# An antibody Fv against a head-to-tail stopper

An aspartate set between two prolines on a β-strand is the landmark of this site on the head-to-tail stopper of Nocardioides sp. JQ2195. The binder was an antibody Fv with a heavy chain (HC) and a light chain (LC), each numbered sequentially. All structures and outcomes were computed rather than measured, so every effect on binding is a prediction.

Target sequence: MRRIVVTHVQVTETTDDYGNTVTVETPVDVPRCLLAPRSSTERTDPHSPAVISGSQLYMPARSTPPAPADYFLIDGKRYDAEGEPGVWPGRGIEVAVKHIP

Starting design: VH: EVQLQESGPSLVKPSQTLSLTCSVTGDSIKTNRWSWIRKFPGNKLEYMGYIDLVGNTHYHPSLKSRISITRDTSKNQYYLQLNSVTTEDTATYYCARNRQDYWGQGTSVTVSS VL: DIVLTQSPATLSVTPGDSVSLSCRASQSVDLDVHWYQQKSHESPRLLIKYTDMLESGIPSRFSGSGSGTDFTLSINSVETEDFGMYFCQQVYNKSSTFGGGTKLEIK

Residues marked HC or LC belong to the binder, and unmarked ones to the target. In the starting model, HC R33 and HC R99 formed salt bridges with that aspartate, D29, while CDR-H2 lay against E25 and P27. CDR-L2 covered the stretch from R2 to V5 along with P31 and R32, and LC D30 paired with R62.

## The D75–G76 loop and the V5–D29 surface

Our model suggested that the first mutation, HC N32Y, left recognition of the target about the same. The CDR-H1 asparagine had made no lasting contact, and the larger tyrosine only grazed D75 and G76. Elsewhere, LC M53 lost its contact with R32. The ring apparently fitted but added little, and the starting design remained the best design so far.

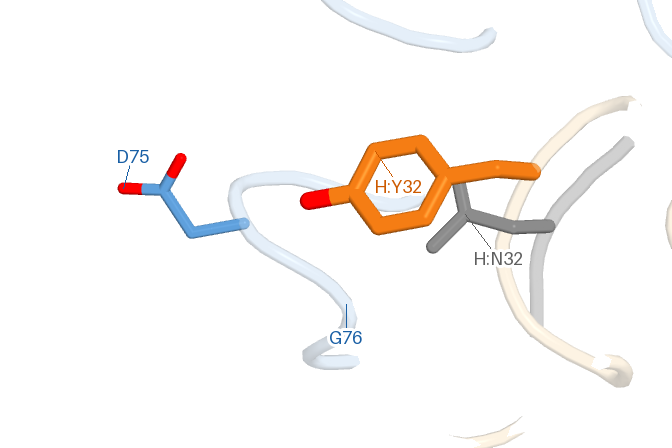
HC N32Y beside target D75 and G76, with the old side chain in gray, the new one in orange and target residues in blue. Only one of the repeated predictions is pictured each time, with dashes for its possible hydrogen bonds; only those that persist from model to model count as bonds in the text.

Versus the starting design, HC R99W was predicted to bind about equally well. The CDR-H3 arginine had rested against V5 and formed a salt bridge with D29, whereas tryptophan kept just a hydrogen bond to D29. This suggested that a positive charge was dispensable here, perhaps because HC R33 already supplied one. The mutation was not kept.

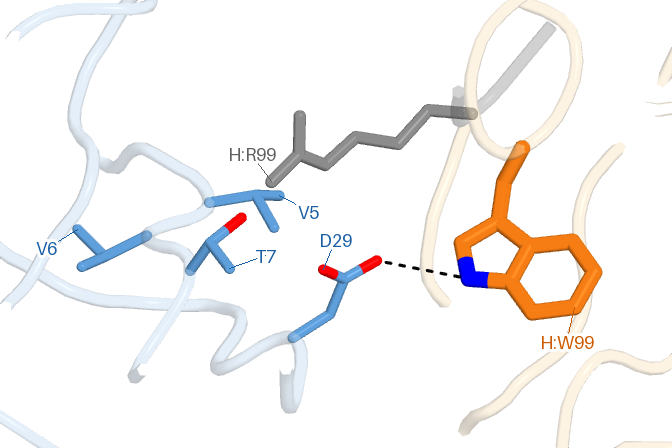
HC R99W with target V5, V6, T7 and D29.

Swapping in LC Y50N was expected to leave the Fv a far weaker binder. The tyrosine had lain against V5 and P31, with a backbone hydrogen bond to R32, and without it the model could not place the Fv reliably. Asparagine is short and polar, so it probably could not cover that nonpolar surface as an aromatic ring does. The tyrosine stayed.

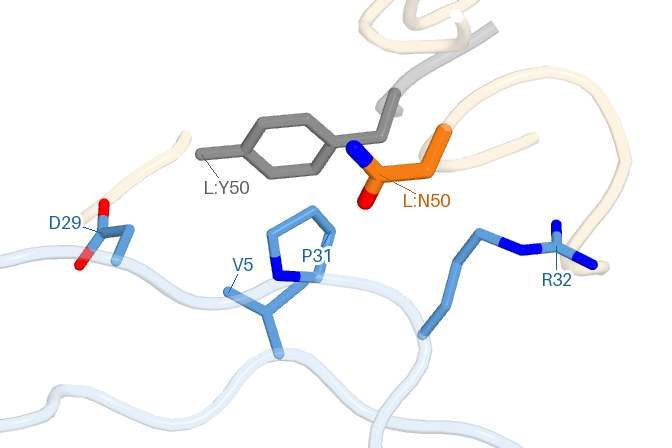
LC Y50N with target V5, D29, P31 and R32.

## The P27–L73 patch and the R32 side

The model suggested that HC L53V enhanced recognition. Leucine at this CDR-H2 position had touched P27, while valine touched both P27 and L73. A smaller side chain can gain a neighbor if its shape fits more closely, and the compact, β-branched valine may have settled better into this hydrophobic patch. This mutant became the best design so far.

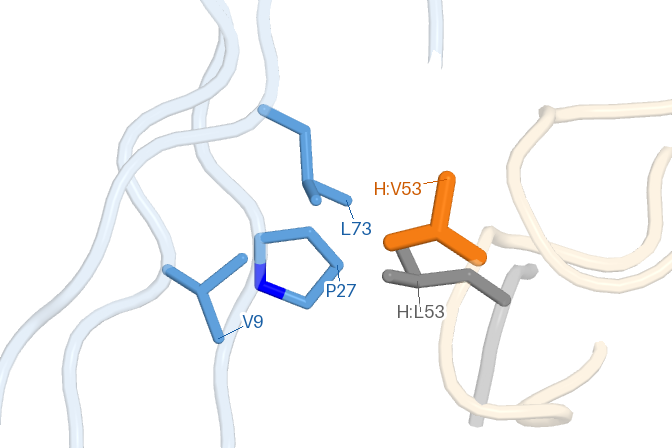
HC L53V with target V9, P27 and L73.

Against that design, the mutant combining LC L31F, K49T, Y50L and D52P was predicted to bind far worse. LC L31 had touched R32, LC K49 had touched V5, and LC D52 had formed a salt bridge with R32. LC Y50, besides its earlier contacts, had by now been donating a hydrogen bond to D29. No dependable binding mode emerged for the mutant, which was dropped. Losing the tyrosine was a plausible cause, but the mutations could not be judged separately.

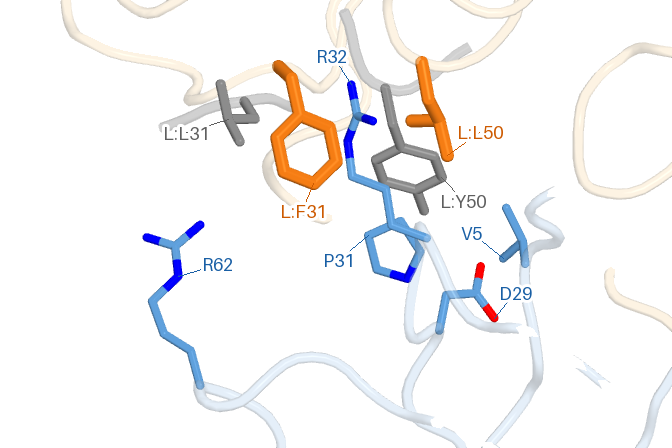
LC Y50L and L31F with target V5, D29, P31, R32 and R62.

Introducing HC T31D made the Fv a stronger binder in the model. Threonine had contacted G76, and aspartate contacted both G76 and L73. No salt bridge appeared, and a carboxylate is an unlikely partner for leucine, so the contacts did not fully explain the gain. The mutation joined HC L53V in the best design so far.

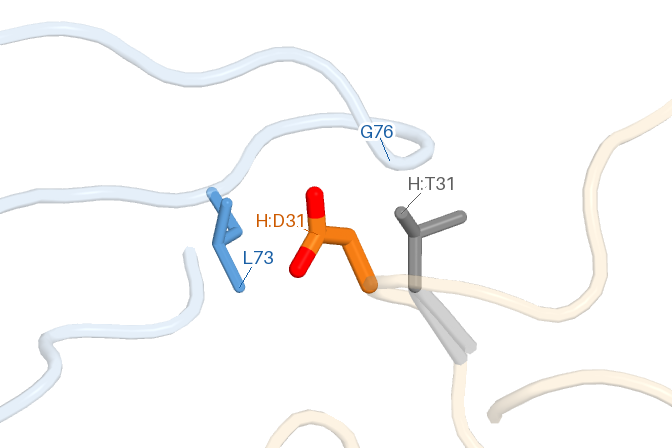
HC T31D with target L73 and G76.

The model suggested that HC D31T, N32Y, V53F and V54I together hindered recognition. The restored threonine lost L73 and only brushed G76. HC N32 had by this stage formed a hydrogen bond to the G76 backbone; tyrosine bonded to the backbones of both D75 and G76 and lay against them. Phenylalanine added V9 to the P27 and L73 contacts, isoleucine kept valine's contacts with E25 and P27, and HC D52 lost touch with P27.

Reaching more of the target was therefore no guarantee of improvement. Undoing HC T31D or crowding CDR-H2 might have been responsible, and the whole set was discarded.

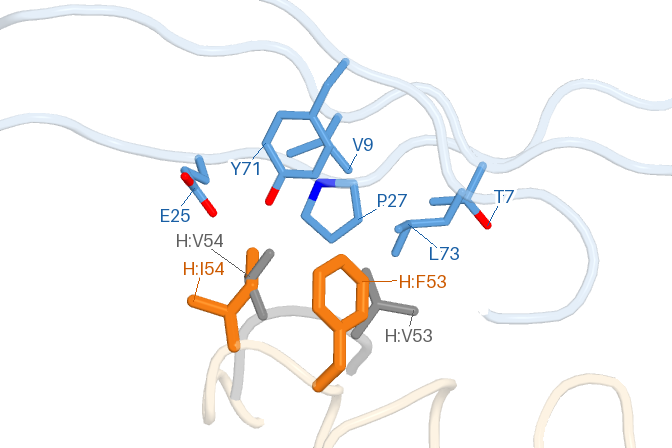
HC V53F and V54I with target T7, V9, E25, P27, Y71 and L73.

Compared with the best design so far, HC D52R, V54D and N56L with LC L31E were predicted to bind far worse. HC D52 had contacted P27, and HC V54 both E25 and P27, while HC N56 had only skimmed E25 and LC L31 had skimmed R32. The mutant's placement was too uncertain to interpret. Reversing a charge beside P27 and putting an acid near E25 were both possible liabilities, though neither was isolated. None of the mutations was kept.

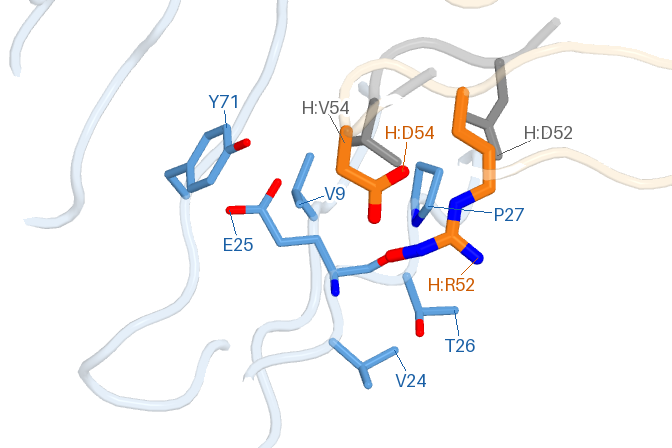
HC V54D and D52R with target V9, V24, E25, T26, P27 and Y71.

## Polar groups around G76, D29 and P27

Swapping in HC N32G was expected to weaken binding. The hydrogen bond from asparagine to the G76 backbone disappeared, glycine made no lasting contact, and HC D31 lost L73. Asparagine and tyrosine can both offer this loop a side-chain hydrogen bond, which glycine cannot, and glycine may also have loosened CDR-H1. The asparagine was retained.

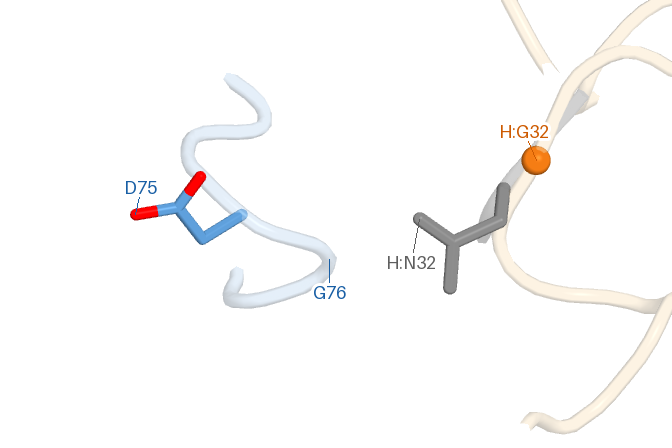
HC N32G with target D75 and G76.

Our model suggested that LC Y50F greatly hindered recognition. Phenylalanine preserved the contacts with V5 and P31 and the backbone hydrogen bond to R32, but the hydrogen bond to D29 went with the hydroxyl. Elsewhere, LC L31 settled against R32 and HC D31 lost L73. Read alongside LC Y50N, this implied that the position needed both the ring and its polar tip. The mutation was rejected.

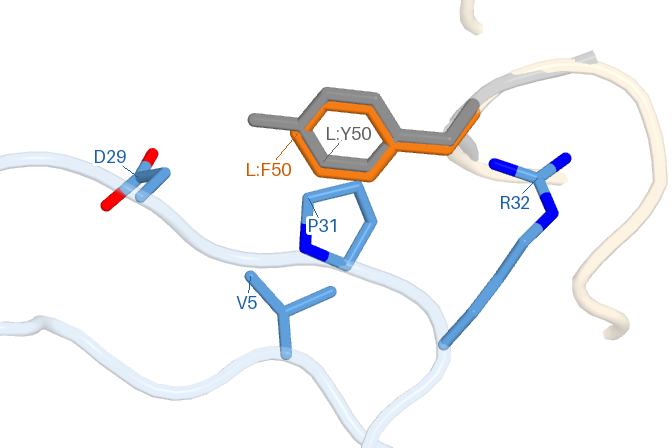
LC Y50F with target V5, D29, P31 and R32.

Versus the best design so far, HC R33I was predicted to bind far worse. The arginine had formed a salt bridge with D29, and with isoleucine the model found no convincing arrangement of the complex. A short hydrocarbon cannot compensate a carboxylate that loses water on binding. Unlike HC R99, this arginine seemed hard to spare, and it stayed.

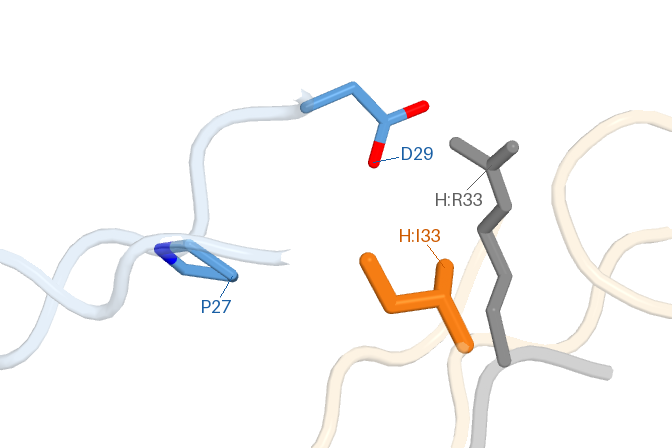
HC R33I with target P27 and D29.

Introducing HC D52N left the Fv a far weaker binder in the model. Asparagine touched P27 just as aspartate had, while LC L31 gained contact with R32 and HC D31 lost L73. These shifts did not account for so large a drop. Since the two side chains are nearly the same shape, the carboxylate itself probably mattered, perhaps by organizing neighboring binder residues. The aspartate was kept.

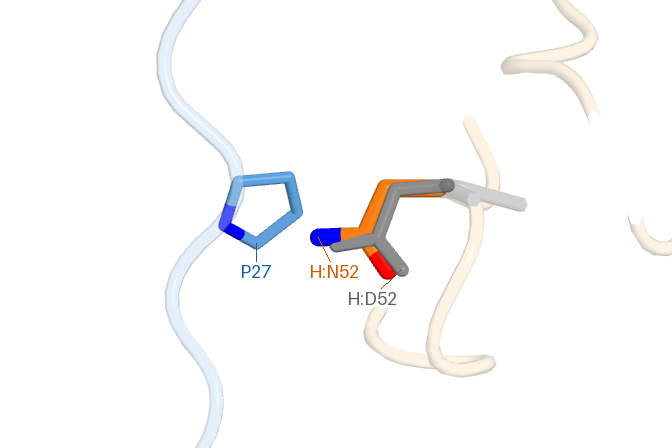
HC D52N with target P27.

## Across the site from R62 to E25

The model suggested that HC D31K with LC D30G, L31E and K94Q hindered recognition. Lysine kept the G76 contact but lost L73, and glycine gave up the salt bridge from LC D30 to R62. Glutamate formed a salt bridge with R32, which leucine had only brushed, and neither residue at LC 94 engaged the target. The new ion pair apparently did not offset the other changes, whose separate costs were unknown. This mutant was set aside.

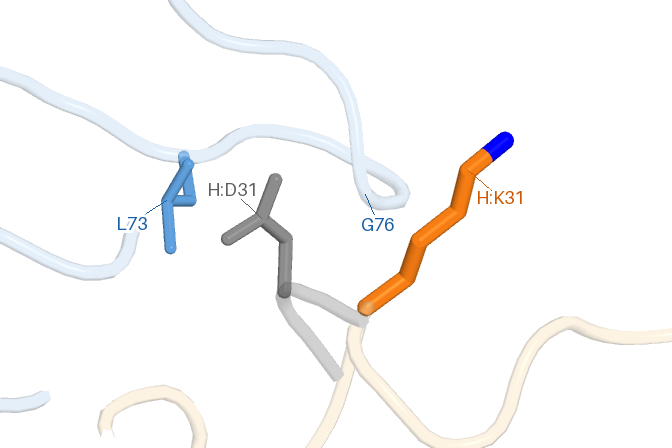
HC D31K with target L73 and G76.

Against the best design so far, HC R33P was predicted to bind far worse. Proline made no lasting target contact, so the salt bridge to D29 was gone; LC L31 again gained R32 and HC D31 lost L73. Proline may also have strained the backbone, but the similar result with isoleucine pointed to loss of the arginine as the shared cause. The mutation was dropped.

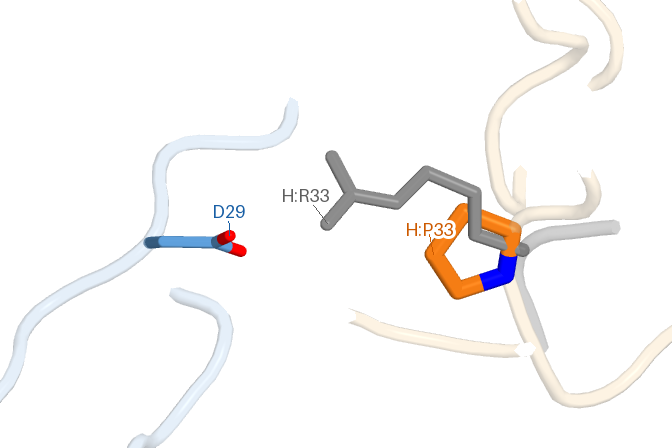
HC R33P with target D29.

Swapping in HC N32Y, N56S, H58Y and R99M was expected to strengthen binding. Where asparagine had bonded to the G76 backbone, HC Y32 bonded to the backbones of D75 and G76 and rested against both. Methionine kept the V5 contact of HC R99 without its salt bridge to D29. Serine lost the faint contact of HC N56 with E25, HC 58 stayed clear of the target, and HC D31 lost L73.

The tyrosine's fit was an appealing explanation, but HC N32Y alone had made little difference in the starting design, so the credit belonged to the set. All four mutations entered the best design so far.

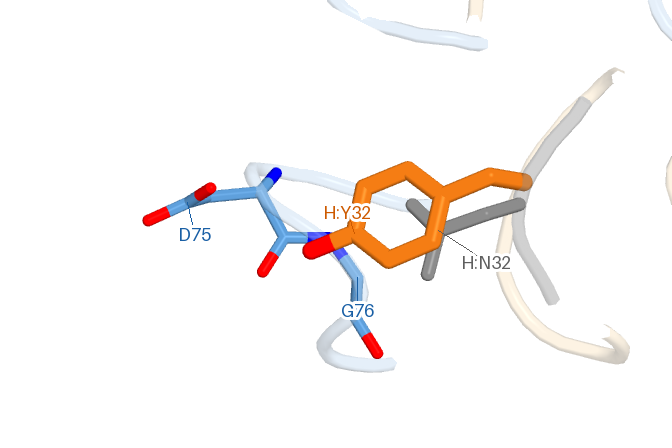
HC N32Y with target D75 and G76.

Our model suggested that HC D52E with LC K49G, Y50F and M53R greatly hindered recognition. HC D52 had touched P27, LC K49 had touched V5, and LC Y50 had engaged V5, P31 and R32. LC M53 had spread over R3, I4, V5 and R32. The mutant could not be positioned with any certainty and was discarded. LC Y50F had already been costly alone, and an arginine near R3 and R32 may have added repulsion.

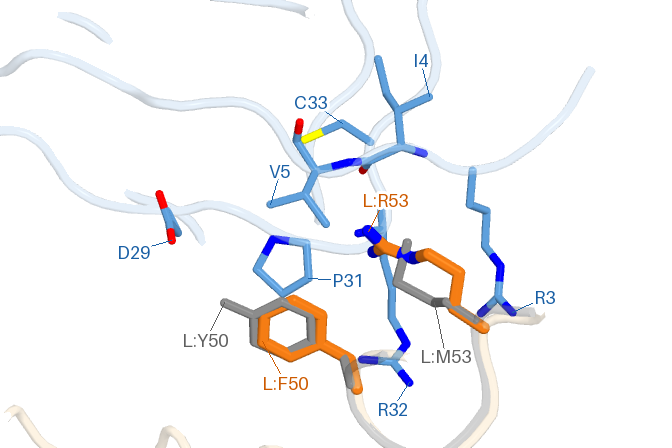
LC M53R and Y50F, laid onto the earlier design's pose, with target R3, I4, V5, D29, P31, R32 and C33.

Versus the best design so far, HC V54S was predicted to bind worse. Valine had touched E25 and P27, whereas serine touched only E25. The smaller, polar side chain probably left part of the proline ring uncovered, and the valine was retained.

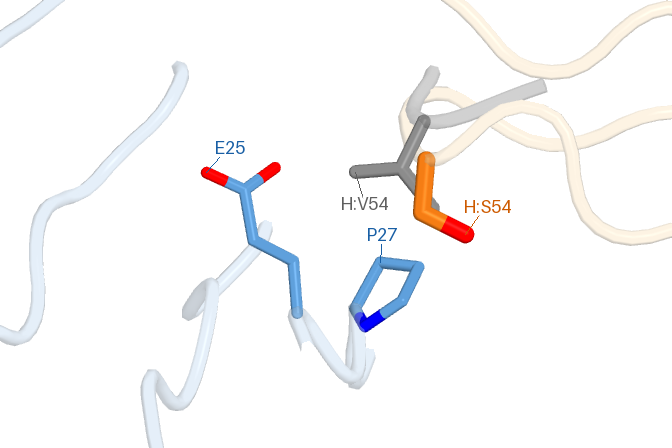
HC V54S with target E25 and P27.

## The whole interface

The best design overall carried HC T31D, N32Y, L53V, N56S, H58Y and R99M, with the LC unchanged. It was predicted to bind far better than the starting design, and the model was confident of its interface.

Final design: VH: EVQLQESGPSLVKPSQTLSLTCSVTGDSIKDYRWSWIRKFPGNKLEYMGYIDVVGSTYYHPSLKSRISITRDTSKNQYYLQLNSVTTEDTATYYCARNMQDYWGQGTSVTVSS VL: DIVLTQSPATLSVTPGDSVSLSCRASQSVDLDVHWYQQKSHESPRLLIKYTDMLESGIPSRFSGSGSGTDFTLSINSVETEDFGMYFCQQVYNKSSTFGGGTKLEIK

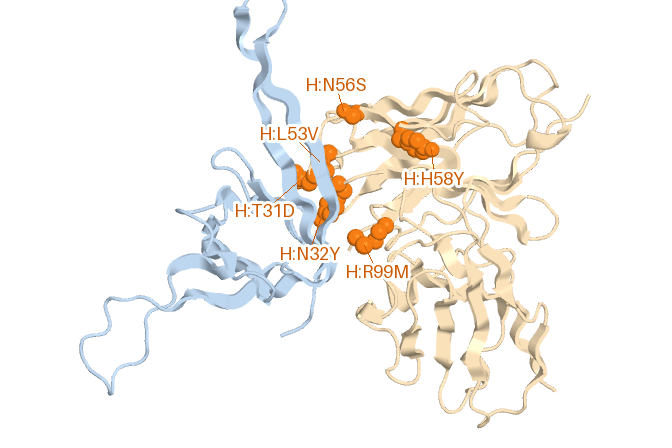
The final complex, with the target in pale blue, the binder in pale orange and the side chains that differ from the start as orange spheres.

The predictions favored an arginine at HC 33 to pair with D29, and a tyrosine at LC 50 over V5 and P31. Even phenylalanine was a poor substitute for that tyrosine, although the hydroxyl's bond to D29 did not appear in every model and was absent from the final one. HC 99 was more forgiving, accepting tryptophan alone and methionine in combination.

Around P27, the predictions favored aspartate at HC 52 and compact hydrophobic valines at HC 53 and 54. At the D75–G76 loop, they favored aspartate at HC 31 and a side chain at HC 32 able to hydrogen-bond to the target backbone. The final model also paired LC D30 with R62 and LC D52 with R3 and R32, and set LC K49 and LC M53 against V5, but none of these positions was tested alone.

The changes to avoid, on these predictions, were removing the HC R33 or HC D52 charge, stripping the ring or hydroxyl from LC Y50, and shrinking HC 32 to glycine or HC 54 to serine.